# A nanobody against a helical site on a response regulator receiver protein

A helical surface that mixes carboxylates with nonpolar side chains poses an awkward chemical problem. A binder has to cover the nonpolar groups without stripping water from charges it cannot compensate. The target here, a response regulator receiver protein from Ktedonobacter, presents such a surface, and the binder is a nanobody (VHH).

Target sequence, which may be one domain of the protein: MPNVYGPEDLTKQSRKTILVVEDDIHVGYFLAQALKEEVSYKVIFATDGLQALRMIRTVLPDLILLDYHLPHMDGFELIDHLRASTESEHIPVILISGNLPERLPKRKNVMYLKKPFELDALLQHVTDLLERSTPA

Starting nanobody: EVQLVESGGGLVQAGGSLRLSCAASGFTVSKYISYWYRQAPGKEREWVAAILRGGSTFYADSVKGRFTISRDNSKNTVYLQMNSLKPEDTAVYYCNVLKFNPRGPSEKYWGQGTQVTVSS

Here is the predicted structure of the unmutated complex.
Amino acid sequence: MPNVYGPEDLTKQSRKTILVVEDDIHVGYFLAQALKEEVSYKVIFATDGLQALRMIRTVLPDLILLDYHLPHMDGFELIDHLRASTESEHIPVILISGNLPERLPKRKNVMYLKKPFELDALLQHVTDLLERSTPA
Amino acid sequence: EVQLVESGGGLVQAGGSLRLSCAASGFTVSKYISYWYRQAPGKEREWVAAILRGGSTFYADSVKGRFTISRDNSKNTVYLQMNSLKPEDTAVYYCNVLKFNPRGPSEKYWGQGTQVTVSS
């Protein structure tokens, strides 16, 4: 299907999809609305890691914003699940935490962002990862 | 020239109210996300409230139910209504507007700040 409709698909300007995984619904809603309004990306939202994994099976996001502290599994456990499948192993992840470990384990395509962070820094990281533009 | 000018700060007793204003010039404030931040002496600047382009509002836990952010588009002005003030609300309050640019540096506009002092 993509090969038949490649040029038309590009002209339709398919929106990139971001999955936000955050158990605090107010924080998650703020981030989702800010992303939707500031950079015109499609945003889907999950409140725990199991929900996120179920959603990824039906909608493959282009980027995941992921809170480290989630109910039932932490952010590293979720990343490990993603990396175990060839369909999701390449999806970039921004891991957000107020308490990053003293030693951060090496993870492929994972960026770490410490709370508190400024919104423009988050937006720039998202755009850099999704637009593949040369850094300005 | 783009400017944000805060006003409305002052000295107030605990339990009192103040309304802060952030008058914008040189751009249309409703096209962007507007924030209030505050910074107490010796502490990091902390976020207080936000109003999105669509009018949705968000608050830090410490001020929910007491503070209200709003916008008057005809006056190009953002407000922070502060009720039931406590001494821990004492800070310099800053208005901030983010003009995000996905293809280059974002522009952040800050006001000079307005002092709020809440006496016990």
């Amino acid at each position: 299907m993509p090969n038949v409709y490649g040029p038309e698909d590009l002209t339709k300007q398919s929106r990139k999809t971001i999955l936000v995984v955050e158990d605090d619904i107010h924080v998650g809603y703020f981030l989702a609305q800010a992303l939707k309004e500031e950079v015109s990306y499609k945003v889907i939202f999950a409140t725990d890691g199991l929900q996120a994994l179920r959603m990824i099976r039906t909608v493959l996001p282009d980027l995941i914003l992921l809170d480290y502290h989630l109910p039932h599994m932490d952010g590293f456990e979720l990343i490990d699940h993603l990396r175990a499948s060839t369909e999701s192993e390449h999806i970039p992840v921004i891991l957000i935490s107020g308490n990053l470990p003293e030693r951060l384990p090496k993870r492929k395509n994972v960026m770490y962002l410490k709370k508190p962070f400024e919104l423009d820094a988050l937006l720039q990281h998202v755009t850099d990862l999704l637009e593949r533009s040369t850094p300005a | 020239e783009v400017q944000l000018v805060e006003s409305g700060g002052g000295l107030v007793q605990a339990g009192g109210s103040l309304r802060l204003s952030c008058a914008a010039s040189g751009f249309t404030v409703s096209k962007y996300i507007s924030y209030w931040y505050r910074q107490a002496p010796g502490k990091e600047r902390e976020w207080v409230a936000a109003i999105l382009r669509g009018g949705s509002t968000f608050y830090a836990d410490s001020v929910k139910g007491r503070f209200t952010i709003s916008r008057d588009n005809s006056k190009n002005t953002v407000y922070l209504q502060m009720n039931s003030l406590k001494p821990e609300d004492t800070a310099v309050y800053y208005c901030n507007v983010l003009k995000f640019n996905p293809r280059g540096p974002s522009e952040k506009y800050w006001g000079q700040g307005t002092q709020v002092t809440v006496s016990s």

All structures and outcomes are computed, not measured, with each edit's effect inferred from how a structure prediction model rates the interface. Residues are numbered sequentially along each chain, not by an antibody convention. At each step a script edits the best design so far, called the template, and the variant is compared with it.

In the starting model, the nanobody's CDR1 and CDR2 loops meet the target helix bearing Y29, F30, Q33, E37 and E38. CDR3 reaches target V39, a second helix bearing D120, L123, Q124 and T127, and the adjoining loop residue E118.

## CDR2 and CDR3 across the two helices

Step 1 combines L52Y in CDR2 with L98I in CDR3, and the modelled interaction gets weaker. In the template, binder L52 packs against target Q33 and E37, while binder L98 rests on target D120. Tyrosine needs more room than leucine, and isoleucine moves the branch point closer to the backbone, so either could disturb the fit. The model cannot place the variant reliably, and neither edit can be blamed alone.

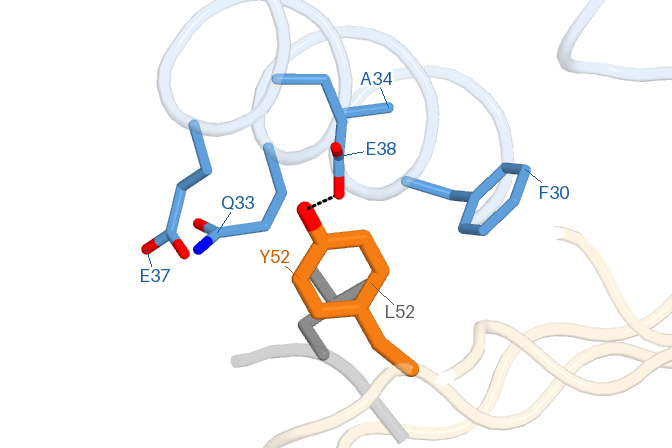
L52Y beside target F30, Q33, A34, E37 and E38, with the old side chain in gray, the new one in orange and target residues in blue. Each close-up shows one of several predicted models, with close polar atoms joined by dashes; some don't hold up in repeat predictions, and the text doesn't count them.

Step 2 pairs L98I with F100M, also in CDR3, and gives a weaker modelled interaction. The ring of binder F100 lies against target V39, L123 and Q124, a largely nonpolar patch spanning both helices. Methionine is hydrophobic too, but its flexible chain may cover this patch less well than a flat ring. The variant's position is uncertain, and the isoleucine could equally be responsible.

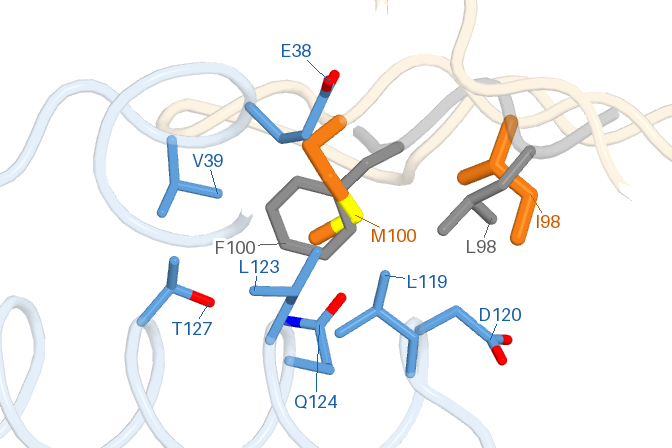
F100M and L98I with target E38, V39, L119, D120, L123, Q124 and T127.

With L52V and G54D in step 3, the modelled interaction stays about the same. Valine shortens the CDR2 side chain that meets target Q33 and E37, and aspartate adds a charge where binder G54 only grazes E37. Neither looks chemically helpful, and with no dependable structure for the variant, the contacts do not explain the tolerance. The starting design remains the template.

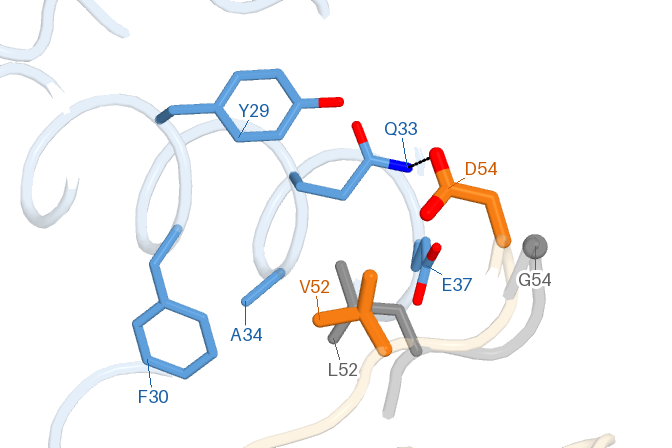
L52V and G54D with target Y29, F30, Q33, A34 and E37.

S106T, the CDR3 edit of step 4, makes no appreciable difference to the modelled interaction. Binder S106 only brushes target D120 and Q124. Threonine keeps the hydroxyl and adds a methyl group, a small change at a peripheral position, although the model does not settle on a placement for this variant. The edit is not kept.

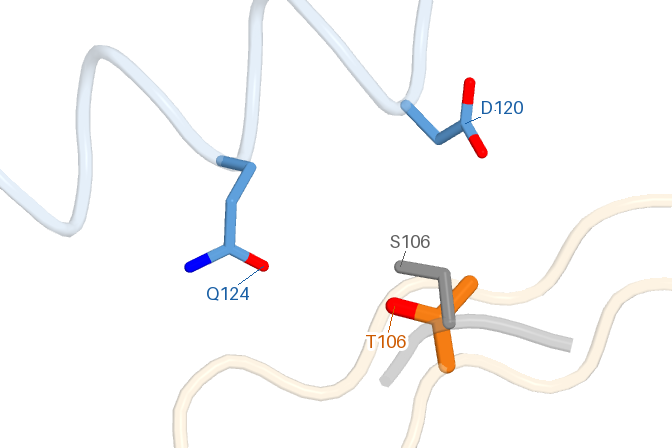
S106T near target D120 and Q124.

Step 5 makes K108Q in CDR3, which weakens the modelled interaction. Binder K108 forms salt bridges with target E118 and D120 and also packs against D120. Glutamine can donate hydrogen bonds but has no charge to offer these carboxylates. No reliable arrangement emerges for the variant, so the lost charge pairing is an inferred cause.

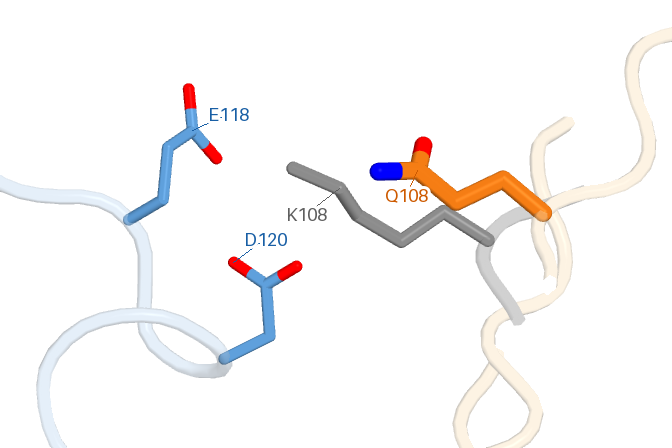
K108Q near target E118 and D120.

In step 6, L52K and F100G together leave the modelled interaction weaker. Lysine at binder position 52 could in principle pair with target E37, but the prediction is too uncertain to show it. Glycine at position 100 removes the whole side chain that covers target V39, L123 and Q124, and makes the loop more flexible. That loss could mask any effect of the lysine.

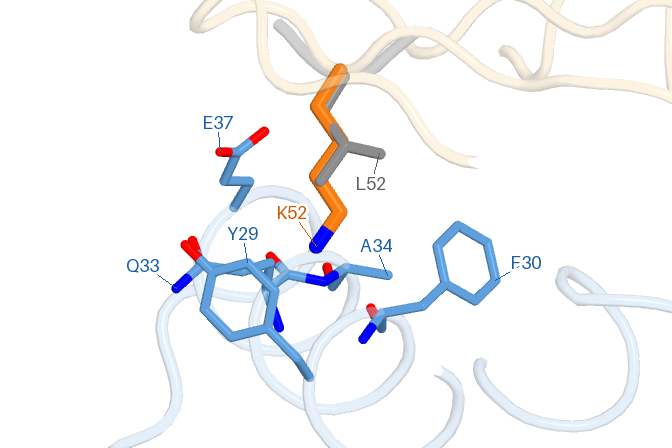
L52K with target Y29, F30, Q33, A34 and E37, the variant laid onto the earlier design's pose.

## CDR3 at the acidic pair and the nonpolar patch

Step 7 introduces K108S, and the modelled interaction weakens. Serine is neutral and much shorter than lysine, so it cannot reproduce the salt bridges to target E118 and D120. The variant has no trustworthy placement, but the outcome agrees with K108Q in suggesting that polarity alone is not enough here.

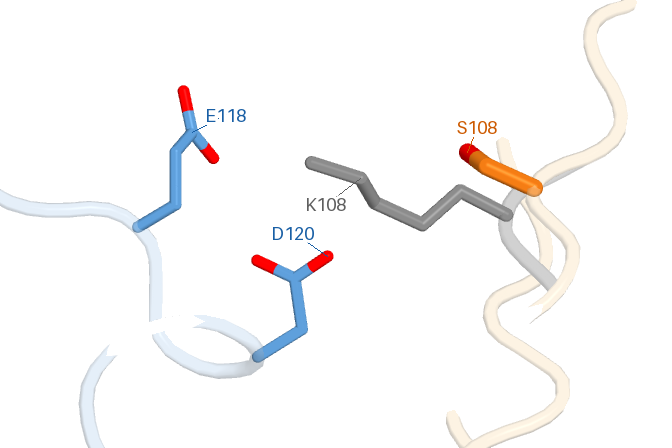
K108S near target E118 and D120.

K108L in step 8 likewise produces a weaker modelled interaction. Leucine offers a hydrocarbon surface that might mimic the lysine's packing against target D120, but nothing to balance the charge of D120 or E118. The new contacts cannot be read with confidence. Since amide, hydroxyl and nonpolar replacements all fall short, the positive charge is probably what matters.

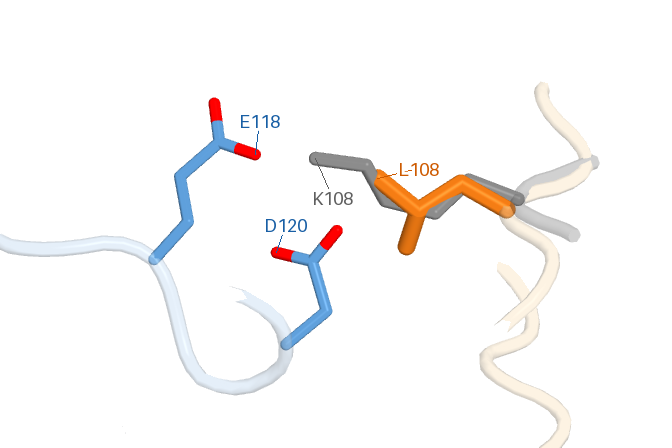
K108L near target E118 and D120, the variant laid onto the earlier design's pose.

Step 9 applies L98G and F100S, and the modelled interaction is weaker than the template's. These edits remove the leucine that lies on target D120 and the ring that lies on V39, L123 and Q124. CDR3 thus gives up much of its nonpolar bulk, and the model finds no convincing way to seat the variant. The shares of the two edits cannot be separated.

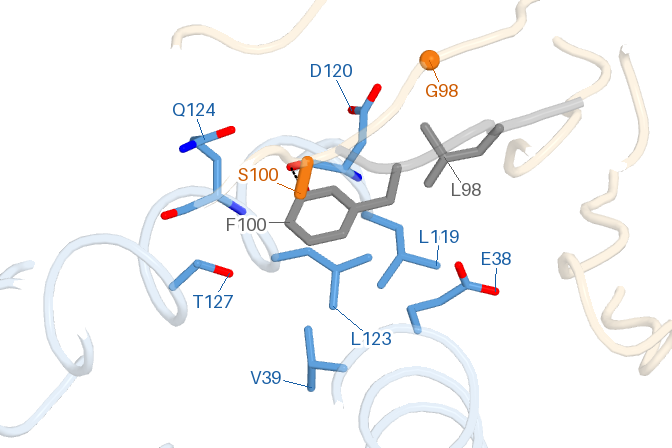
F100S and L98G with target E38, V39, L119, D120, L123, Q124 and T127.

Step 10 makes F100S alone, which is enough to weaken the modelled interaction. A small hydroxyl-bearing side chain is a poor substitute for a phenyl ring against target V39 and L123. Although the variant's position is again unresolved, this edit isolates binder F100 and supports the inference that the patch needs a large hydrophobic partner. The template is still the starting design.

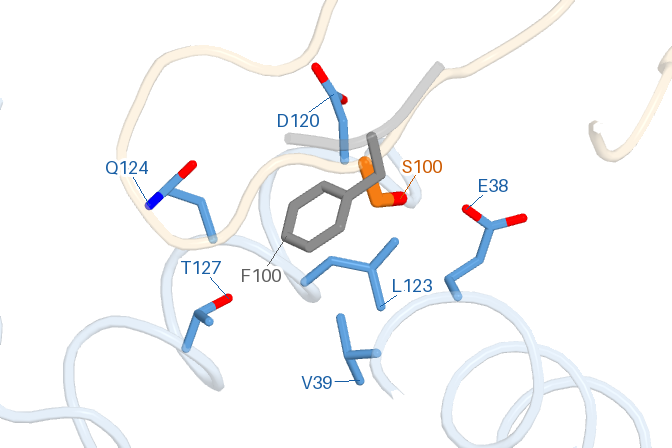
F100S with target E38, V39, D120, L123, Q124 and T127, the variant laid onto the earlier design's pose.

## CDR1 and the contacts of the neighbouring loops

Step 11 makes S34A in the binder's CDR1, and the modelled interaction gets much stronger. Neither the serine nor the alanine holds a steady contact with the target, so direct contacts do not explain the gain. The position follows binder I33, which packs against target E38. Removing the hydroxyl may improve the nanobody's internal packing and so help position its loops, but this is conjecture. The S34A variant becomes the template.

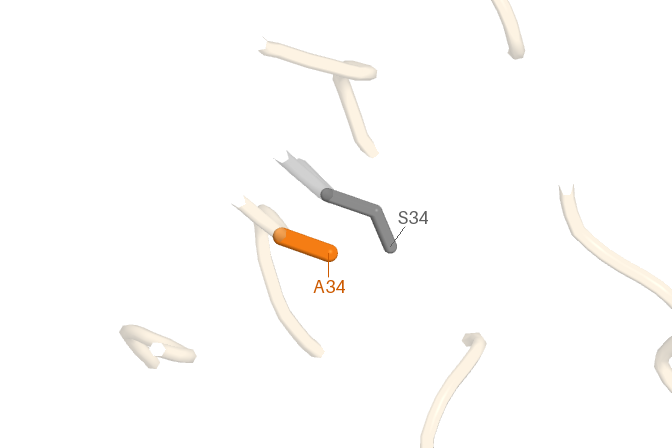
S34A in the binder, with no target residue close enough to be drawn.

G54D, made by itself in step 12, leaves the modelled interaction much weaker. In the new template, the backbone of binder G54 hydrogen-bonds to target E37. Aspartate would bring a negative charge close to that glutamate and restrict a backbone that glycine leaves free, though the variant cannot be placed reliably. The same edit has little net effect alongside L52V in step 3, where the template's G54 only grazes E37. Its cost may therefore depend on how closely CDR2 sits, or on the residue at position 52.

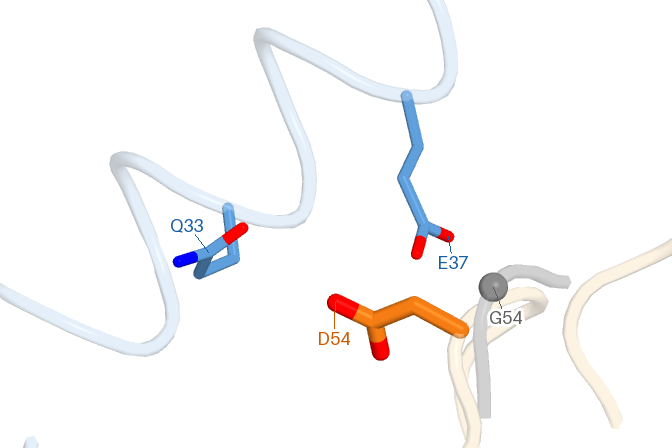
G54D near target Q33 and E37.

In step 13, K108G sharply weakens the modelled interaction. The salt bridges to target E118 and D120 and the packing against D120 all disappear, and the glycine has no lasting target contact. Binder F58 gains packing against target Q33, which evidently does not compensate. As with the other replacements of K108, the acidic pair loses its positive partner.

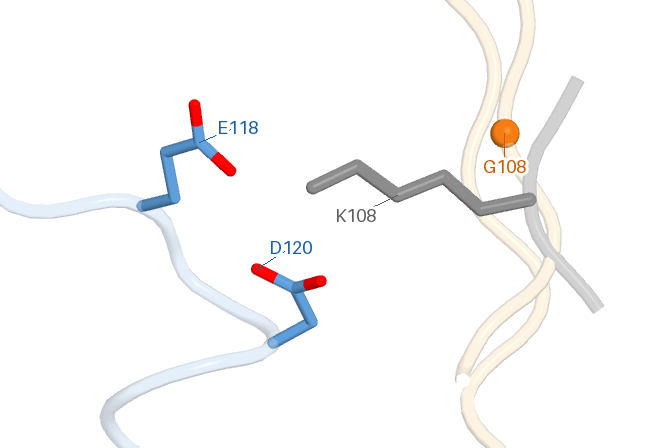
K108G near target E118 and D120.

Step 14 combines K31D and Y35W in CDR1, and the modelled interaction gets stronger. Binder Y35 makes only glancing contact with target L119, whereas the larger indole of W35 packs against it, a good chemical match for a leucine. Binder position 31 has no steady target contact as either lysine or aspartate. This step alone cannot assign the gain to either edit, and both join S34A in the template.

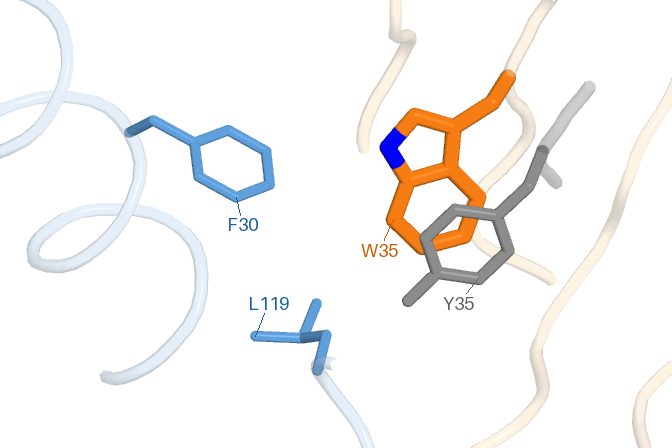
Y35W near target F30 and L119.

S56K in step 15 leaves the modelled interaction essentially unchanged. Binder S56, in CDR2, lies just within reach of target Q33 and E37. The longer lysine packs against Q33 but forms no salt bridge with E37, so a positive charge near an acid is not automatically useful. The template keeps its serine.

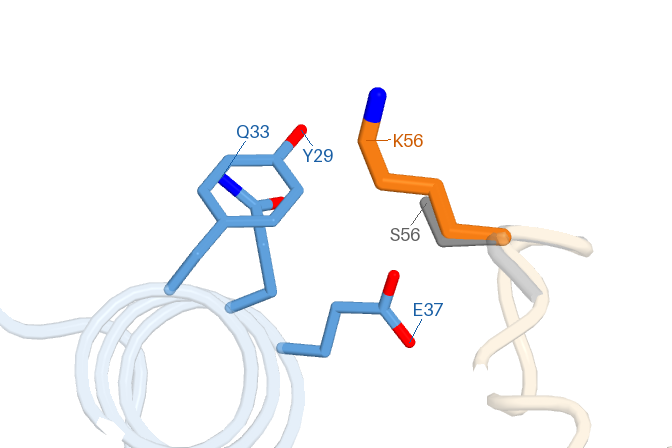
S56K near target Y29, Q33 and E37.

Step 16 makes the reversion W35Y, and the modelled interaction holds about level. Contact with target L119 becomes marginal again, and binder R53 loses its packing against target E38. These contacts seem to add little, so the tryptophan cannot be credited with the gain in step 14. Because this variant retains D31, the result points tentatively to K31D, by a route the contacts do not reveal. The template keeps W35.

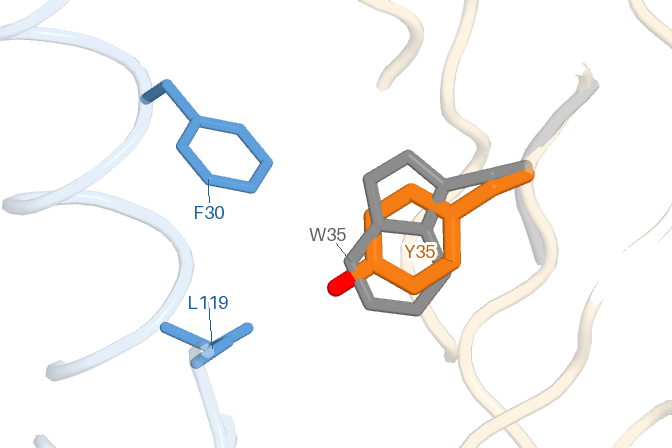
W35Y near target F30 and L119.

## The assembled interface

The best design is the template from step 14, carrying K31D, S34A and Y35W. Its modelled interaction is much stronger than that of the starting design, and the predicted interface is moderately confident.

Sequence of the best design: EVQLVESGGGLVQAGGSLRLSCAASGFTVSDYIAWWYRQAPGKEREWVAAILRGGSTFYADSVKGRFTISRDNSKNTVYLQMNSLKPEDTAVYYCNVLKFNPRGPSEKYWGQGTQVTVSS

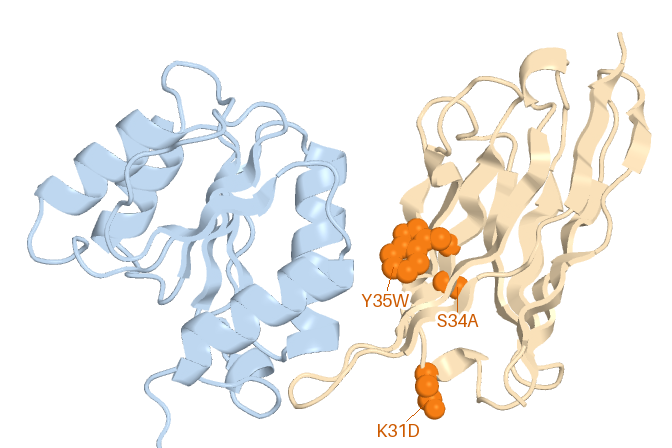
The whole final complex, with the target in pale blue, the binder in pale orange and the side chains that differ from the start as orange spheres.

On the first target helix, binder F58 packs against Y29 and F30, L52 against F30, Q33, A34 and E37, and I33 against E38. Binder R53 and G54 hydrogen-bond with target E37, and R53 forms a salt bridge with E38. On the second, binder W35 and L98 cover L119, F100 lies on D120, L123 and Q124 as well as nearby V39, and P102 meets T127. Binder L98, S106 and K108 gather around target D120, where K108 keeps its salt bridge, although the one to E118 is absent from this model.

## What the target favors

The predictions most clearly favor a long, positively charged side chain at binder position 108, facing target D120 and E118, and a large hydrophobic ring at position 100, over target V39 and L123. They disfavor neutral replacements at 108 and a small polar residue at 100. Glycine is preferred to aspartate at 54 when that backbone lies against target E37. Leucine is the safest choice at 52 and 98, though neither position is edited alone, and the contacts of I33, R53, F58 and P102 are untested.

At the margins, the models accept tyrosine or tryptophan at binder position 35, serine or lysine at 56, and serine or threonine at 106, so extra contact there brings no clear predicted benefit. Away from direct contact, they strongly favor alanine over serine at binder position 34 and, less certainly, aspartate over lysine at 31.